# A nanobody against a DUF3168 domain-containing protein

A glutamate sat on a β-strand of the target, a DUF3168 domain-containing protein, bringing a negative charge to a surface otherwise rich in nonpolar side chains. The starting binder, a 121-residue nanobody, lay across this surface. The structures and binding effects described here were all inferred by computation, not observed.

Target sequence: MLLSEVREYLKTKIECPQWYIGKIDATKEQCIGIYSIRGPRNHIALGGLENTSYSTKAISILVHWGKNANIAEQKAQEVFNVLFGQDAVIGGKRVIDFKMITTEPIGVGTDKNNIYEYVIEVNIIHER

Starting nanobody: QVQLQESGGGLVQAGGSLRLSCAASRSILLFFNMNWYRQPPGMQRELVATISRDGDTNYADSVKGRFTISRDRARNTVYLQMNSLKPEDTGVYYCNAESLVDWFGGEDEYWGQGTQVTVSS

The predicted pose of the binder on its target:
């Protein structure tokens, strides 16, 4: 599963002026960055990898959203809510579960431009 | 467990180079300030390099122009490129992440276990 496929899925659910993969441009007042991260090791079934029907894509989402704390928090919660408990098909693969590693969006304060930022960590469990 | 793990240390001759890596078990740590410290033999731990959450870098005077800190959030890793190494650069190098805000279930800072760097003359 590619980060670009995750981005395209999220774009269908979330209104955002600018999306980034593997970075952000912090000069934008509103943007979302998607990062591939090291996920948990897959548990291998006793028959080896050929007997598992799913894979995990571990991602982190940075929500960089303006100078109003309440608006930024609401946006971060919106992003969380389009994942947690939802059904999805991403890159033609059925999502089995969005395992939220962060149980809520984590506020990490403001950057040097006073832009509020939130981090969401999620494991996407999907069909092979 | 939230962990930092350093690697890339070793024995090198004076004038040589090493690249230290610090891998984070949670991506959120890469959105904090990240630091490299070192502890020379028989001395107190000292700050070597910082990279702020905004990407601003600062260096101890003793390493300016020789060392470079960098961060790759996509790889959950912070690096220290060490060039023109000197025997006085010998020590245990530690990665550190410090939060500027309280966050649920987290600490104010995190430390790695350290990696030994030895520079022979």
């Amino acid at each position: 599963m590619l980060l670009s496929e995750v981005r395209e899925y999220l774009k269908t659910k979330i209104e955002c002026p600018q999306w980034y993969i593997g970075k952000i441009d912090a000069t934008k007042e509103q943007c979302i960055g998607i990062y591939s991260i090291r996920g948990p090791r897959n548990h291998i079934a006793l028959g080896g990898l050929e007997n598992t029907s799913y894979s995990t894509k571990a991602i982190s989402i940075l929500v960089h959203w303006g100078k109003n704390a309440n608006i930024a928090e609401q946006k971060a919660q919106e992003v969380f809510n389009v994942l947690f408990g939802q059904d999805a098909v991403i890159g033609g693969k059925r999502v089995i579960d969005f395992k939220m590693i962060t149980t809520e969006p984590i506020g990490v304060g403001t950057d040097k431009n006073n832009i509020y930022e939130y981090v969401i960590e999620v494991n996407i469990i999907h069909e092979r | 467990q939230v962990q930092l793990q350093e690697s890339g240390g070793g024995l090198v001759q004076a004038g040589g180079s090493l690249r230290l890596s610090c891998a984070a078990s949670r991506s959120i740590l890469l959105f904090f300030n990240m630091n490299w410290y070192r502890q020379p033999p028989g001395m107190q731990r000292e700050l070597v390099a910082t990279i702020s959450r905004d990407g601003d870098t600062n260096y101890a005077d003793s390493v300016k122009g020789r060392f470079t800190i960098s961060r790759d959030r996509a790889r959950n890793t912070v690096y220290l490129q060490m060039n023109s190494l000197k025997p006085e650069d010998t020590g245990v190098y530690y990665c550190n992440a410090e939060s500027l805000v309280d966050w649920f279930g987290g600490e104010d800072e995190y430390w790695g276990q350290g990696t030994q760097v030895t520079v022979s003359s």

Numbering runs sequentially along each chain, with no antibody scheme applied. That glutamate was the target's E121, and it met the binder's CDR1 residues R26, S27 and I28, while F31 rested on the strands nearby. In CDR2, R53 and D56 paired with the target's E117 and K112. In CDR3, V101 and W103 lay against the target's V108 and I106. Each trial made one replacement in the template, meaning the best design so far.

## Trial 1: I28F

Consider I28F in CDR1: relative to the starting design, predicted affinity rose sharply. Isoleucine had rested on the target's I106, V108, V119 and E121. Phenylalanine gave up V108, kept the others and added a backbone hydrogen bond to E121.

Elsewhere, the binder's F31 reached the target's S60, F32 took over contact with V108, and R53 gained a hydrogen bond to the T110 backbone. R53 stopped packing on V108, and the binder's D54 lost some contact with D111 and K112. The ring probably seated CDR1 better on the strands. This variant became the template.

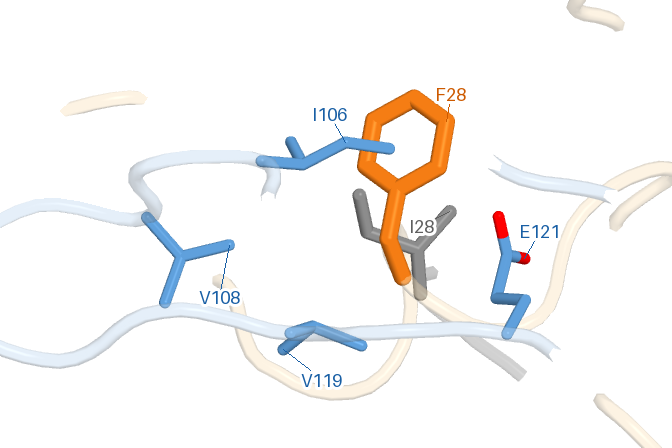
I28F, with the old side chain in gray, the new one in orange and the target's I106, V108, V119 and E121 in blue. Dashes in these pictures mark polar contacts in a single prediction; the discussion ignores those that don't recur across predictions.

## Trial 2: F31I

F31I, also in CDR1, was expected to weaken the complex greatly. Phenylalanine had covered the target's Y35, S60, L62 and V119, whereas the isoleucine variant could not be placed reliably. A shorter, branched side chain presumably could not cover the same patch. F31 stayed.

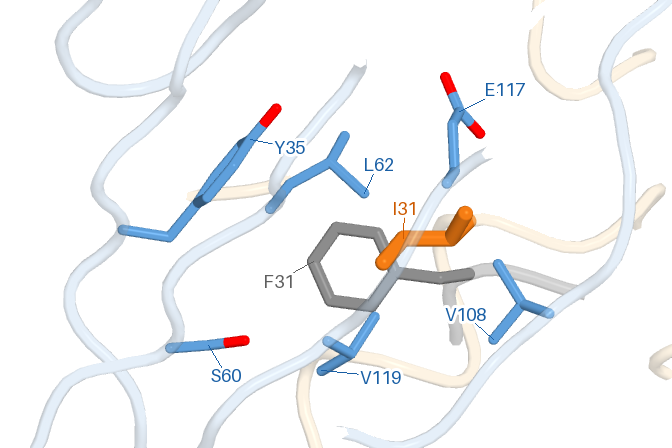
F31I beside the target's Y35, S60, L62, V108, E117 and V119.

## Trial 3: S27Y

With S27Y in CDR1, the binder was predicted to grip the target far less well. Serine had touched the target's I37 and hydrogen-bonded to S60 and E121. No dependable arrangement emerged with tyrosine, whose hydroxyl, at the end of a bulky ring, probably could not serve these close partners. S27 was retained.

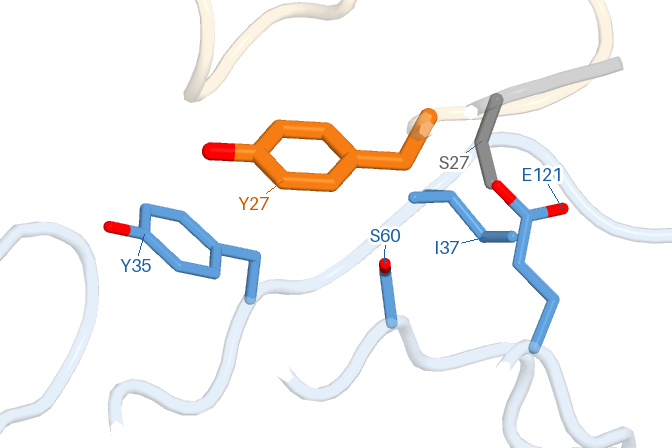
S27Y with the target's Y35, I37, S60 and E121.

## Trial 4: R53T

For R53T in CDR2, the computed verdict was a large loss. Arginine had formed a salt bridge with the target's E117, hydrogen-bonded to the backbone of V108 and T110, and lain against T110 and D111. Threonine has neither that reach nor the charge, which may explain why the variant's position was uncertain. The template was unchanged.

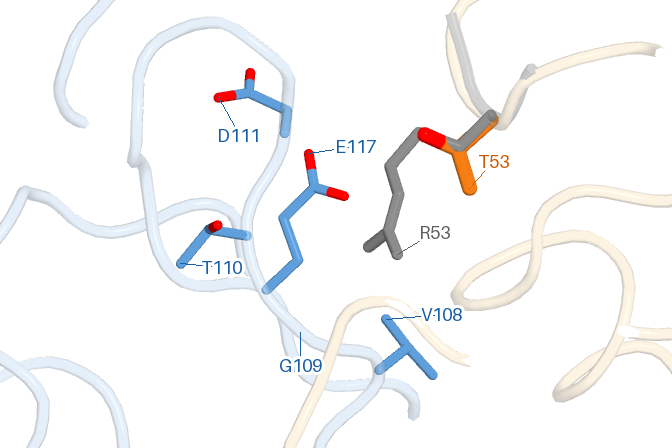
R53T laid onto the earlier design's pose, with the target's V108, G109, T110, D111 and E117.

## Trial 5: W103R

Swapped into the template, W103R in CDR3 boosted predicted binding. Tryptophan had by then been resting on the target's G107 and V108, while arginine made no persistent contact with the target. The contacts therefore did not explain the gain, although they suggested that the tryptophan was dispensable. R103 was carried forward.

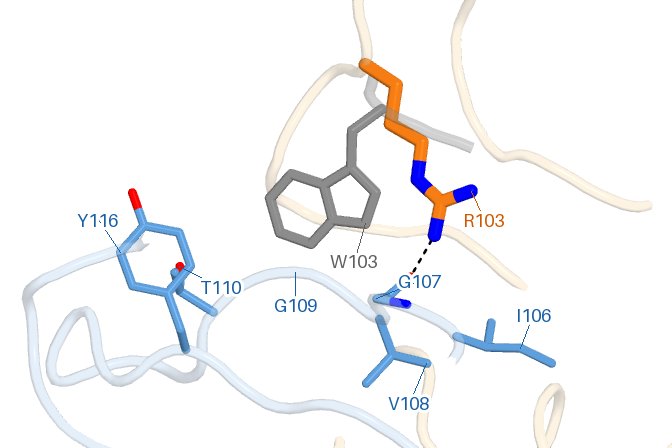
W103R near the target's I106, G107, V108, G109, T110 and Y116.

## Trial 6: R53F

R53F rendered the nanobody a much less potent binder in the prediction, and left it without a trustworthy pose. Phenylalanine offered bulk, but could neither pair with the target's E117 nor donate arginine's hydrogen bonds to the V108 and T110 backbone. Together with R53T, this pointed to a need for both length and a charged, hydrogen-bonding tip. R53 stayed.

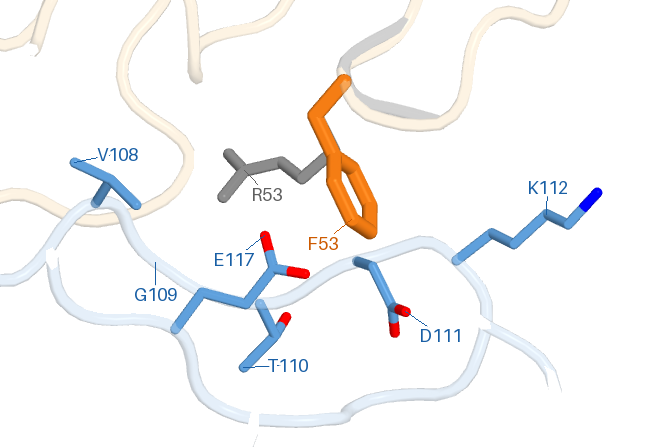
R53F laid onto the earlier design's pose, with the target's V108 through K112 and E117.

## Trial 7: V101S

Consider V101S in CDR3: computed affinity remained about level with the template's. Valine had only grazed the target's G109, and serine instead hydrogen-bonded to the T110 backbone. Such a bond may merely replace one made with water, bringing little net benefit. The template kept valine.

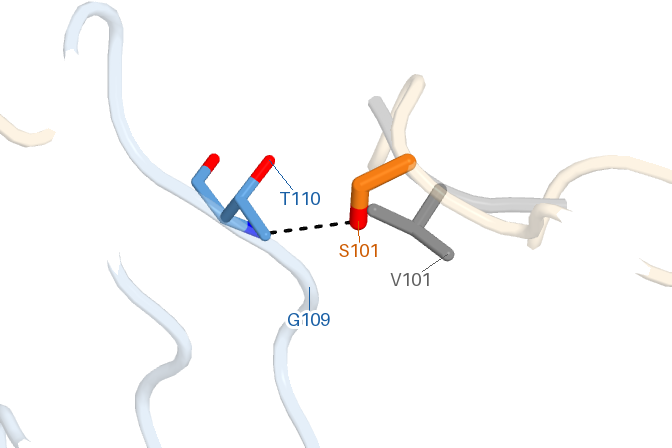
V101S next to the target's G109 and T110.

## Trial 8: R26K

R26K in CDR1 was expected to leave the complex far weaker. Arginine had formed a salt bridge with the target's E121, and although lysine preserved the charge, the variant found no well-defined placement. The longer reach and flat guanidinium group of arginine probably suited this carboxylate better. R26 was kept.

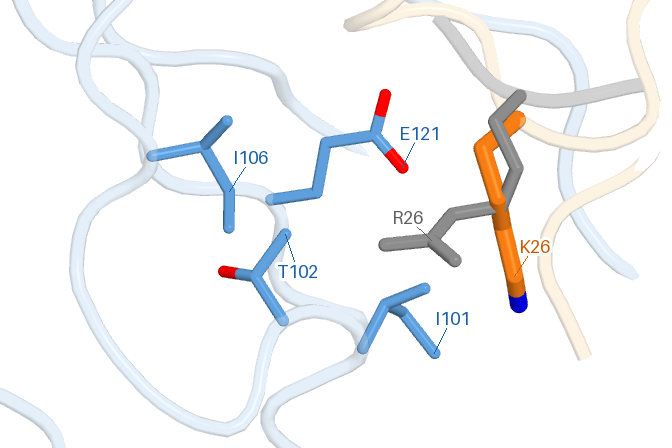
R26K with the target's I101, T102, I106 and E121.

## Trial 9: D56Y

With D56Y in CDR2, the modelled grip on the target was much worse. Aspartate had made a salt bridge with K112 in a target loop. Tyrosine removed the charge and added bulk, either of which could explain why no reliable complex emerged. D56 remained.

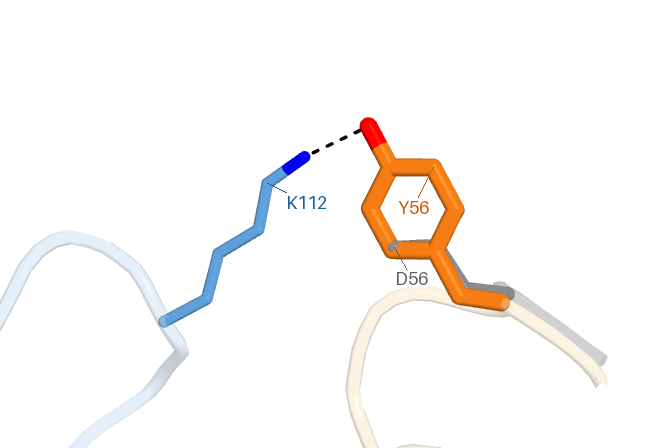
D56Y beside the target's K112.

## Trial 10: F31W

The predicted verdict on F31W was a heavy loss. In this template, phenylalanine touched the target's Y35, S60, L62, V108 and V119. Tryptophan kept the aromatic character, yet the binder's placement became doubtful, perhaps because the larger ring system did not fit. The replacement was dropped.

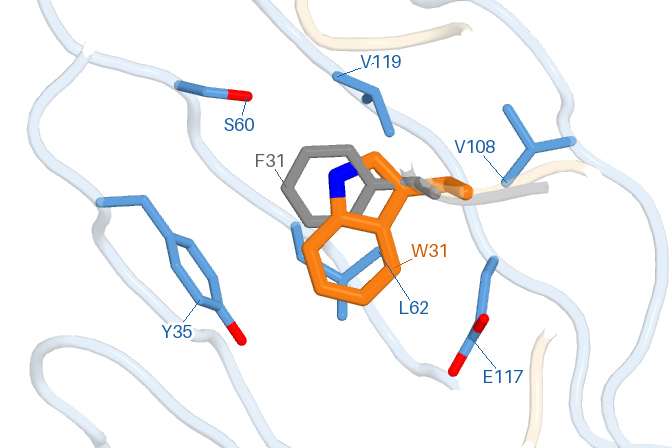
F31W among the target's Y35, S60, L62, V108, E117 and V119.

## Trial 11: F28Y

Introduced into the template, F28Y severely impaired predicted binding. Tyrosine kept phenylalanine's contacts with the target's I106, V119 and E121, including the backbone hydrogen bond, and the binder's S99 even gained a hydrogen bond to the V108 backbone. These contacts did not account for the loss. One possibility was that the added hydroxyl shed water without finding a partner. F28 stayed.

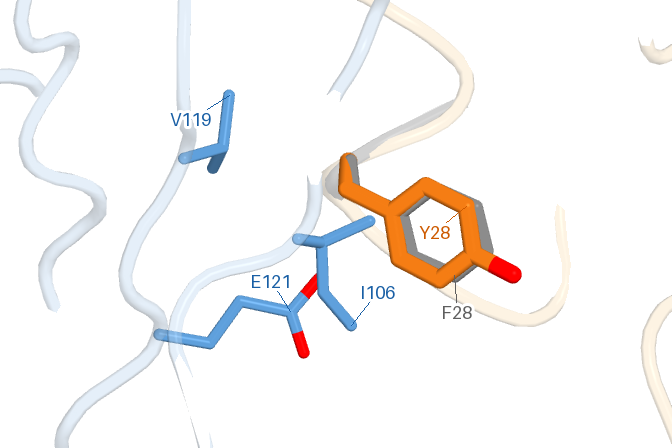
F28Y against the target's I106, V119 and E121.

## Trial 12: F31L

F31L made the nanobody far less potent at binding, as computed. Leucine was nonpolar, like the phenylalanine that had spanned the target's Y35, L62 and their neighbors, but it gave no convincing pose. With isoleucine and tryptophan also disfavored, the patch seemed to select for the size and flat shape of a phenyl ring. F31 was retained.

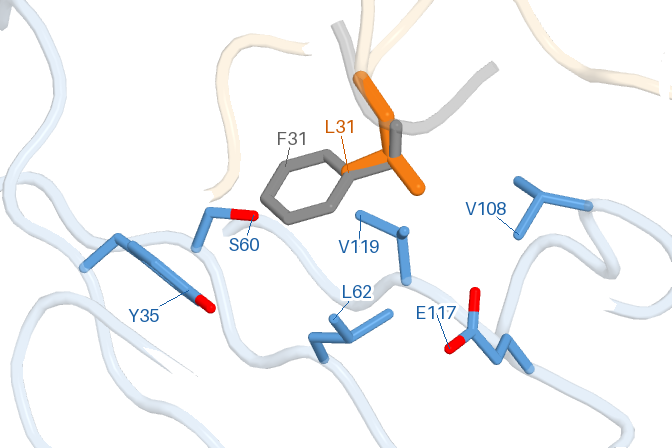
F31L with the target's Y35, S60, L62, V108, E117 and V119.

## Trial 13: L100D

Consider L100D in CDR3: predicted affinity rose above the template's. Leucine had merely brushed the target's T110. Aspartate hydrogen-bonded to both the backbone and the side chain of that threonine, and the binder's R53 gained contact with G109. A short carboxylate probably suited this polar spot better than an underused hydrocarbon. D100 joined the template.

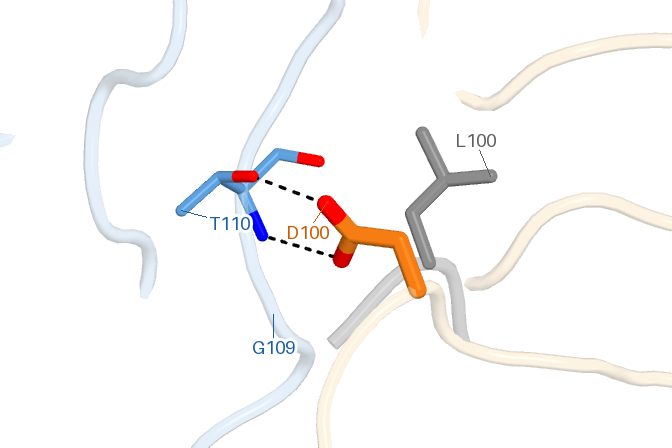
L100D beside the target's G109 and T110.

## Trial 14: V101T

V101T was expected to leave the complex about as strong as before. Valine had now been resting on the target's G109. The similarly shaped threonine made only glancing contact with T110, and the binder's D100 lost its hydrogen bond to the T110 side chain. As with serine, the position appeared tolerant of small side chains. Valine was kept.

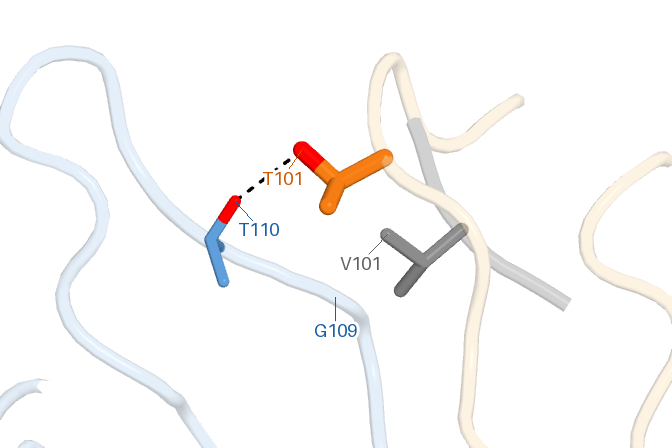
V101T near the target's G109 and T110.

## Trial 15: F28I

With F28I, a return to the original residue, the binder was predicted to hold the target far more weakly. Phenylalanine had engaged the target's I106, V119 and E121, but isoleucine made no lasting contact and the nanobody shifted. The binder's R53 lost its packing on G109 and T110, and D100 its hydrogen bond to the T110 backbone. The ring thus seemed to help position the other loops too, and F28 stayed.

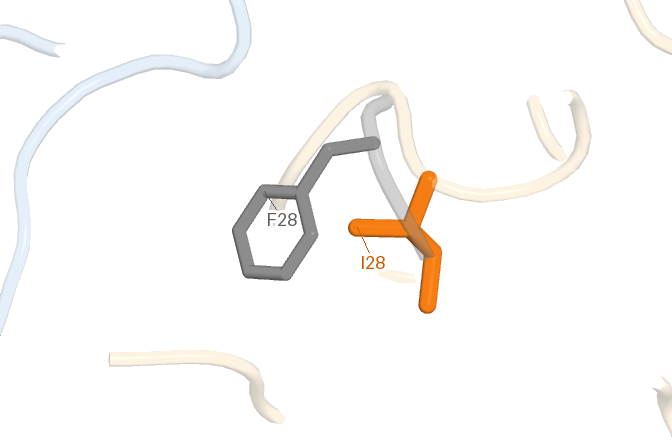
F28I, with the old binder laid onto the new pose and no target residue close enough to be drawn.

## The resulting design

The best design carried I28F, L100D and W103R. It was predicted to bind far better than the starting nanobody, with a confidently modelled interface.

Final nanobody: QVQLQESGGGLVQAGGSLRLSCAASRSFLLFFNMNWYRQPPGMQRELVATISRDGDTNYADSVKGRFTISRDRARNTVYLQMNSLKPEDTGVYYCNAESDVDRFGGEDEYWGQGTQVTVSS

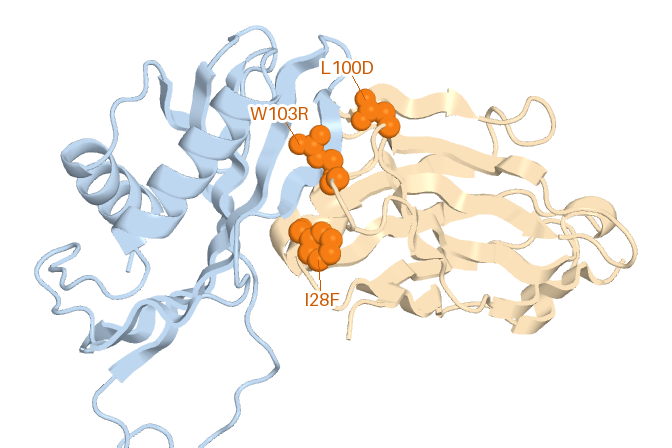
The whole final complex, with the target in pale blue, the binder in pale orange and the side chains that differ from the start as orange spheres.

## What this target wanted from a binder

The predictions favored an interface carried mainly by CDR1 and CDR2. In CDR1, they called for phenylalanine at position 28, over the target's I106 and V119, and at position 31, over Y35, L62 and V119. The target's E121 was best served by arginine at binder position 26 and a small serine at 27. In CDR2, they favored arginine at 53, reaching the target's E117 and nearby backbone, and aspartate at 56, opposite K112.

CDR3 offered more freedom. Aspartate at 100 suited the target's T110, position 101 accepted valine, serine or threonine, and arginine was preferred to tryptophan at 103 for reasons the contacts left open.

The changes to avoid were bulk at 27, removal of the charged side chains at 53 or 56, and isoleucine at 28 or 31. Even seemingly conservative replacements, namely lysine at 26, tyrosine at 28 and leucine or tryptophan at 31, were predicted to be very costly.